User: The target is a PadR family transcriptional regulator from Mycoplasmatota, possibly a single domain of it.

Target sequence: MISSDVIRGHIDTIILNLLTDKDMYGYELVSVIKEKSNSLFNIKEATLYSVLQRLETKELIVSYFGEKSHGRKRRYYKITPLGRAYLKEMIEEWKILKNIMHHMLGVQKDE

Starting nanobody, numbered sequentially: QVQLQESGGGLVQAGGSLRLSCAGSGRTSGIFAMAWFRQAPGKEREFVSSITFRDGEIVYRDSVKGRFTIARDNAANAVYLQMNSLKPEDTAVYYCAALDRRYRDVYWGQGTQVTVSS

Predicted starting complex, target first:
Amino acid sequence: MISSDVIRGHIDTIILNLLTDKDMYGYELVSVIKEKSNSLFNIKEATLYSVLQRLETKELIVSYFGEKSHGRKRRYYKITPLGRAYLKEMIEEWKILKNIMHHMLGVQKDE
Amino acid sequence: QVQLQESGGGLVQAGGSLRLSCAGSGRTSGIFAMAWFRQAPGKEREFVSSITFRDGEIVYRDSVKGRFTIARDNAANAVYLQMNSLKPEDTAVYYCAALDRRYRDVYWGQGTQVTVSS
Repeated sequence: MISSDVIRGHIDTIILNLLTDKDMYGYELVSVIKEKSNSLFNIKEATLYSVLQRLETKELIVSYFGEKSHGRKRRYYKITPLGRAYLKEMIEEWKILKNIMHHMLGVQKDE
Repeated sequence: QVQLQESGGGLVQAGGSLRLSCAGSGRTSGIFAMAWFRQAPGKEREFVSSITFRDGEIVYRDSVKGRFTIARDNAANAVYLQMNSLKPEDTAVYYCAALDRRYRDVYWGQGTQVTVSS
């Protein structure tokens, strides 16, 4: 389990990257994050929707209502071209951070 | 912070051309991409084009491909949008946006009106 303070700086990057695969609704994102992190990161739904709202305000994602599921429409989120540009820069920044941490902490690189 | 100023809008007949400019001022060293959006009356703001500074990657909205060209002025934090073969459906307020890595934020200009008459 990882500290929420540590992961907070990377939640935007994680969500944007997941949305490059397909459009998803909020609960689906919660489930995918848990699955792909091998349950090491269990984002709370309230936190997820707060992040989604921030990303949408910045035009990095958009939302739309899809077809009904279990008697109700679901709100899907889709990464925008601006979101893809932002994601690419965040990934490059992460690569730099990873190398800095490996060097400064004396940790062996994973190649 | 970052201030963005658009210019070059106006009235033009269908089939005509306009060139929009957007210049960034202030704390611009963290800007890594710039983009154009547009908003027609009664519609939501929509993406038009973007350019990423690191690798020069350019993206266009499908409906403007082949008609619009985005370019960066390497000597400044400025971008241009050359709009050719304009159609009445291109009528909108055009907004410049800049993506900043330092504050992980998006900055917006005030917009410039483009009106294409039939």

Expert: All structures and binding effects discussed here are predicted by computation, not measured.

User: What happens with Phe32Ile and Glu57Gln in the nanobody?

Expert: The variant is expected to be a weaker binder. In the starting design, Phe32 in CDR1 rests against the target's Tyr86 and Glu89, while Glu57 in CDR2 forms a salt bridge with the target's Lys88. The substitutions remove an aromatic ring and a negative charge, and the variant has no reliable pose to show which matters. The start remains the running best.

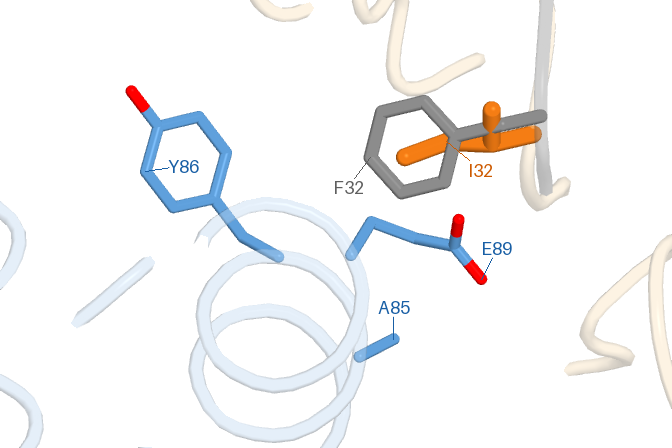
Phe32Ile beside the target's Ala85, Tyr86 and Glu89, with the old side chain gray, the new one orange and target residues blue. Throughout, dashed lines are the polar contacts of just the one model drawn; the discussion ignores those that don't recur across predictions.

User: What about Phe32Tyr with Arg104Pro?

Expert: Predicted binding is about unchanged, so neither is kept. Tyr32 preserves the ring and both its contacts. Arg104, in CDR3, hydrogen-bonds to the target's Gly9, Lys58 and Tyr86, packs against Tyr86 and Met90, and pairs with Glu93. Proline retains only the backbone bond to Lys58. The binder's Asp100 and Asp105 also lose backbone bonds to Tyr86, while its Val106 gains contact with Lys58. The contacts don't explain why so much loss is tolerated.

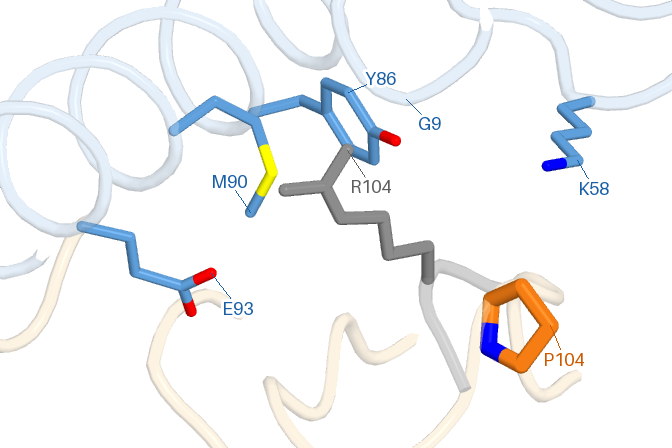
Arg104Pro with the target's Gly9, Lys58, Tyr86, Met90 and Glu93.

User: And Arg101Pro together with Arg104Pro?

Expert: By the model, this variant is far less likely to bind, and it has no dependable pose. Arg101 in CDR3 lies against the target's Glu89 and forms a salt bridge with it. Since Pro104 is tolerated alongside Tyr32, suspicion falls on losing that bridge, or on two prolines constraining the loop.

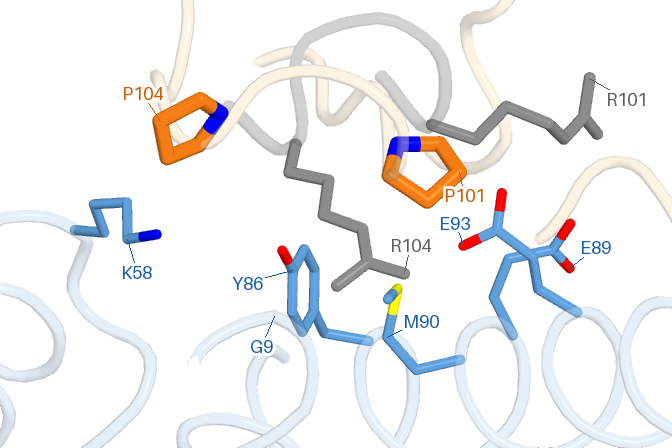
Arg101Pro and Arg104Pro near the target's Tyr86, Glu89, Met90 and Glu93.

User: How do Glu57Leu and Arg101Glu fare?

Expert: Together they are computed to be strongly unfavorable. Leucine cannot replace the salt bridge to the target's Lys88, and Glu101 would bring a negative charge toward the target's Glu89. Lost attraction and added repulsion are plausible causes, but no trustworthy pose emerges to check them.

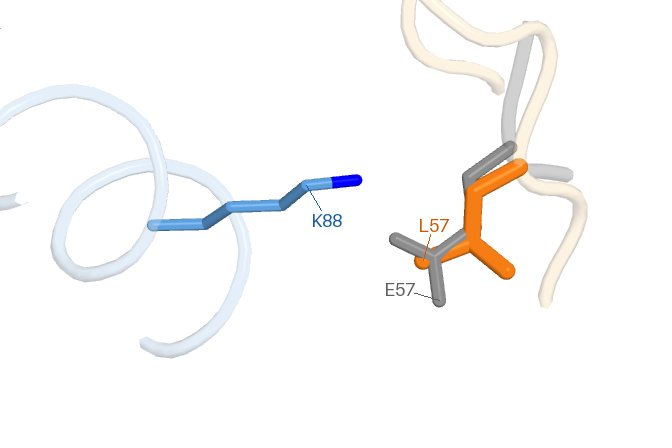
Glu57Leu next to the target's Lys88.

User: What do Phe32Met and Glu57Phe do?

Expert: A much weaker binder is expected, with no settled position on the target. Methionine is hydrophobic but lacks the flat face that Phe32 offers the target's Tyr86, and phenylalanine at 57 has no charge for Lys88. Either could be responsible.

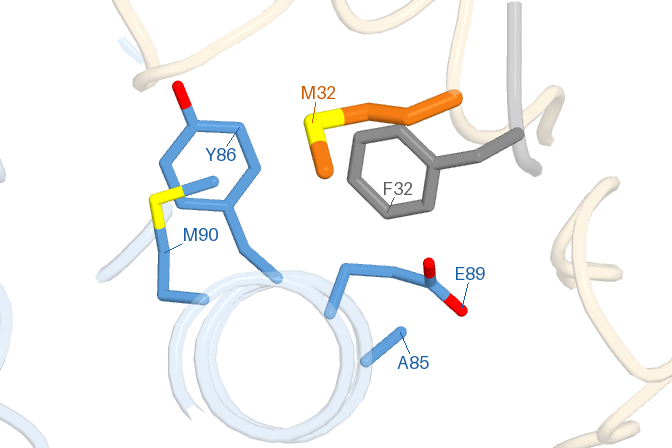
Phe32Met among the target's Ala85, Tyr86, Glu89 and Met90.

User: What about Arg104His and Asp105Glu, both in CDR3?

Expert: The model finds this variant about as likely to bind as the start, which stays the running best. His104 keeps the backbone bonds to the target's Lys58 and Tyr86 and the packing against Tyr86 and Met90. It loses Gly9 and reaches Glu93 through a hydrogen bond instead of a salt bridge. Glu105 bonds to Tyr86 through the backbone, as aspartate does, so much of the interface survives.

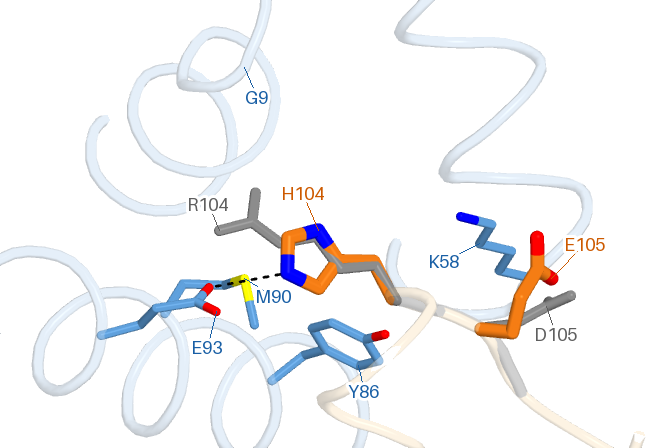
Arg104His and Asp105Glu with the target's Gly9, Lys58, Tyr86, Met90 and Glu93.

User: And Ser29Phe with Thr52Asn?

Expert: The pair is computed to be roughly neutral and is not carried forward. Position 29 in CDR1 makes no lasting target contact with either side chain. In CDR2, Thr52 only grazes the target's Ala85, and Asn52 brushes Ala85 and Lys88. Such marginal contacts fit the lack of change.

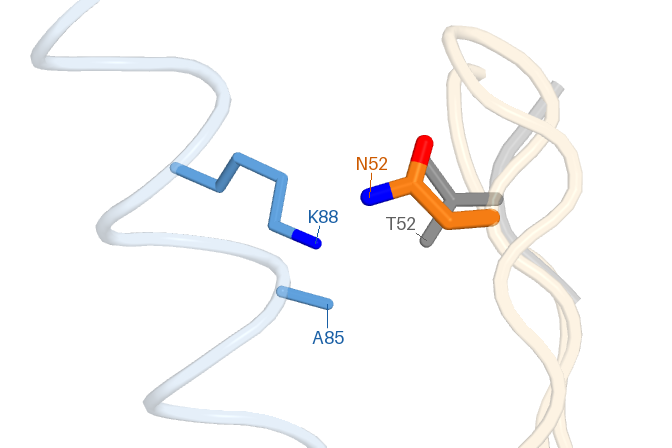
Thr52Asn near the target's Ala85 and Lys88.

User: What comes of Phe32His and Glu57Lys?

Expert: Binding becomes far less likely by the model, which cannot place this variant with confidence. Histidine offers the target's Tyr86 a smaller, more polar ring, and Lys57 would face Lys88 with a like charge where there was a salt bridge. Both may contribute.

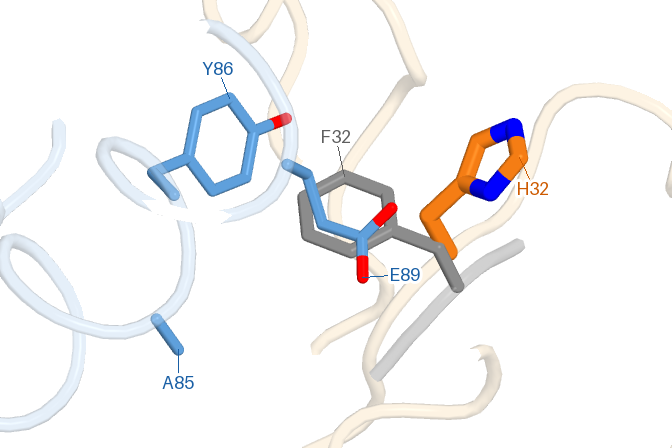
Phe32His beside the target's Ala85, Tyr86 and Glu89.

User: How about Phe32Leu and Leu99Ile?

Expert: This step is computed to be highly unfavorable and yields no reliable pose. Leu99 in CDR3 packs against the target's Leu82 and Tyr86, so both substitutions alter neighbors of Tyr86. Isoleucine branches closer to the backbone and may fit poorly, while Leu32 lacks the ring. Even with every charge intact, changes of shape appear costly.

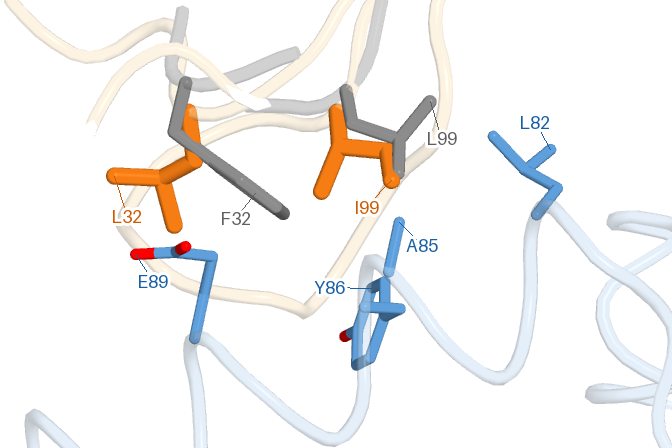
Leu99Ile and Phe32Leu with the target's Leu82, Ala85, Tyr86 and Glu89.

User: What if Phe32Leu is paired with Arg104Asn?

Expert: That is expected to give a weaker binder than the start. Leu32 touches the target's Glu89 but no longer Tyr86. Asn104 hydrogen-bonds to the target's Asp12, Tyr86 and Lys58, yet gives up Gly9, Met90 and Glu93. The binder's Arg101 loses its salt bridge, and Asp100 and Asp105 their backbone bonds to Tyr86. New packing by the binder's Arg54 on Glu89 and Val106 on Lys58 apparently fails to compensate.

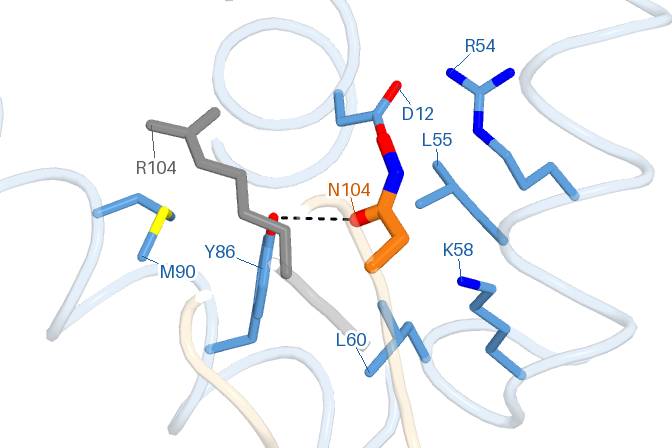
Arg104Asn with the target's Asp12, Lys58, Tyr86 and Met90.

User: What is the effect of Leu99Ala and Arg104Lys?

Expert: The variant is expected to be a stronger binder and becomes the running best. Ala99 only skims the target's Leu82 and Tyr86. Lys104 keeps the Glu93 salt bridge and a backbone bond to Tyr86 but sheds arginine's other contacts. The binder's Val106 gains Lys58, while Asp100 and Asp105 lose their bonds to Tyr86. Slimmer side chains may let CDR3 settle more comfortably, though the contacts alone don't explain the gain.

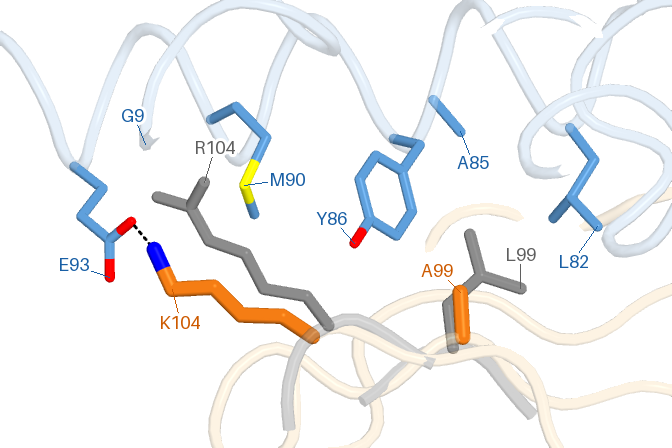
Arg104Lys and Leu99Ala with the target's Leu82, Tyr86, Met90 and Glu93.

User: On that design, what do Ala97Gly and Val106Thr do?

Expert: These CDR3 substitutions are computed to be favorable, and both join the running best. Position 97 has no steady contact before or after. Val106 packs against the target's Lys58 and Leu82. Threonine, similar in shape but bearing a hydroxyl, stays against Lys58 and adds a hydrogen bond to its backbone. It leaves Leu82, which the framework's Trp108 now touches. The new bond may help, though an indirect effect of glycine is also possible.

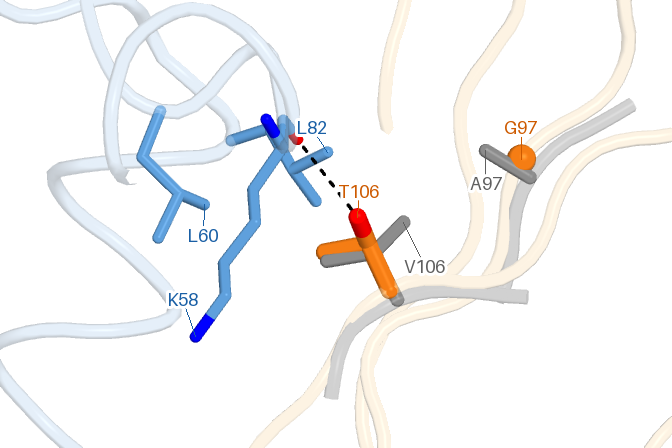
Val106Thr and Ala97Gly with the target's Lys58, Leu60 and Leu82.

User: What about Ala35Leu and Glu57His?

Expert: The model makes this variant much less likely to bind than the running best. Position 35 in CDR1 touches the target's Leu82 either way, but His57 merely brushes Lys88, without a salt bridge. The binder's Phe37 loses the target's Glu59, its Val59 loses Pro81, and its Lys104 loses the bond to Tyr86. Its Phe32 gains Ala85, and Ala99 and Asp100 gain Tyr86. The bulkier leucine may shift the interface, compounding the lost charge.

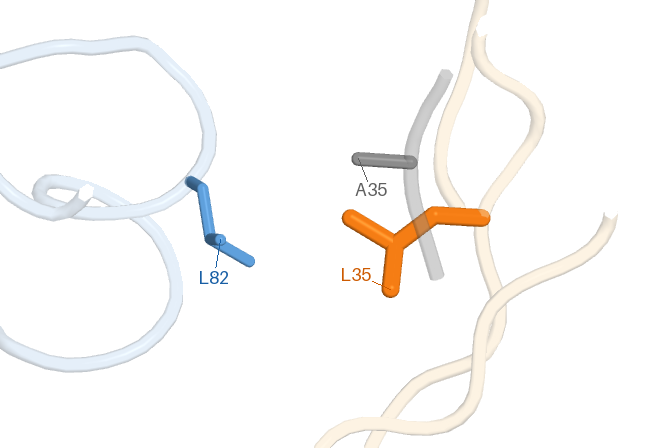
Ala35Leu against the target's Leu82.

User: And Thr52Asn with Asp105Asn?

Expert: A stronger binder is expected, and this becomes the running best. Asn52 now packs against the target's Ala85, which threonine only grazes. Position 105 loses its negative charge but remains in faint contact with the target's Lys58 and Tyr86, and the binder's Lys104 gains packing on Met90. Since Thr52Asn with Ser29Phe is neutral on the starting design, the gain may depend on Asn105 or the altered CDR3.

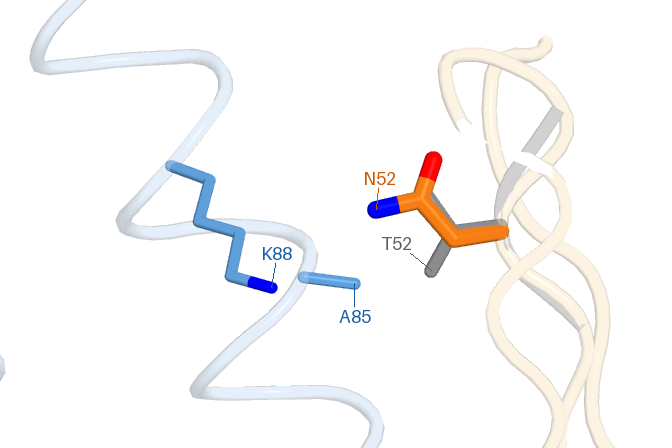
Thr52Asn with the target's Ala85 and Lys88.

User: What happens with Phe32Trp and Arg54Gln?

Expert: They are computed to be very unfavorable, leaving no credible pose. The binder's Arg54 in CDR2 forms a salt bridge with the target's Glu89, which neutral glutamine cannot do. Tryptophan is aromatic but may be too large for Phe32's place against Tyr86 and Glu89. This step cannot separate the two effects.

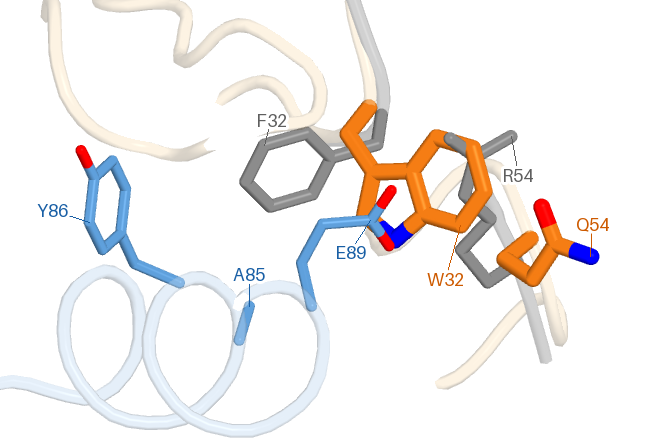
Phe32Trp and Arg54Gln, laid onto the earlier design's pose, near the target's Ala85, Tyr86 and Glu89.

User: How do Arg101Leu and Thr106Gly fare?

Expert: The variant is expected to be a far weaker binder, and its placement is uncertain. Leucine cannot form Arg101's salt bridge with the target's Glu89, while glycine removes the side chain that packs against Lys58 and bonds to its backbone. CDR3 probably loses two holds at once.

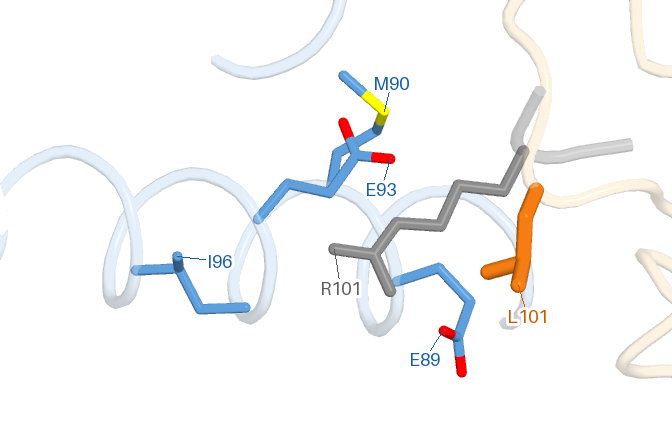
Arg101Leu near the target's Glu89, Met90, Glu93 and Ile96.

User: Which design is best overall, and what does this target want?

Expert: The best carries Thr52Asn, Ala97Gly, Leu99Ala, Arg104Lys, Asp105Asn and Val106Thr. It is expected to be a much stronger binder than the start, with a confidently predicted interface.

Final sequence: QVQLQESGGGLVQAGGSLRLSCAGSGRTSGIFAMAWFRQAPGKEREFVSSINFRDGEIVYRDSVKGRFTIARDNAANAVYLQMNSLKPEDTAVYYCGAADRRYKNTYWGQGTQVTVSS

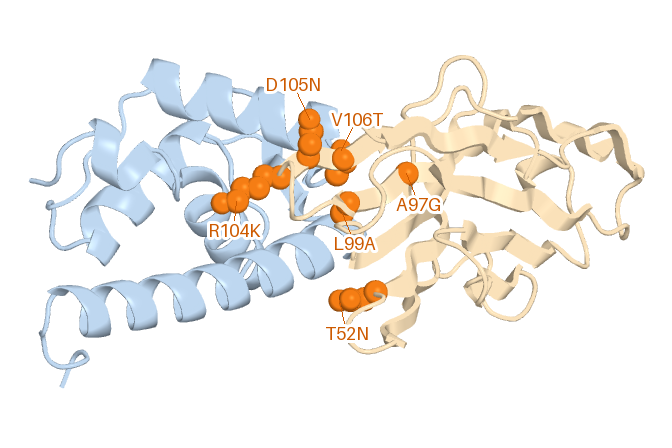
The whole final complex, with the target pale blue, the binder pale orange and side chains that differ from the start as orange spheres.

The predictions favor matching the charges on the target's helical face: the binder's Arg54 and Arg101 for Glu89, Asp55 and Glu57 for Lys88, and Lys104 for Glu93, although position 104 tolerates some other residues. They also favor phenylalanine, or perhaps tyrosine, at 32 against Tyr86, small residues at 35 and 99 near Leu82, asparagine at 52 against Ala85, and threonine at 106 for the backbone of Lys58. The framework completes the modelled interface, with Phe37, Arg45 and Trp108 on the target's Glu59 and Phe47 on Pro81.

They disfavor removing or reversing the charges at binder positions 54, 57 and 101, putting non-aromatic, more polar or much larger residues at 32, and adding bulk at 35. Because every step pairs two substitutions, these single-position preferences are inferences, best supported where they recur, at 32, 57 and 101.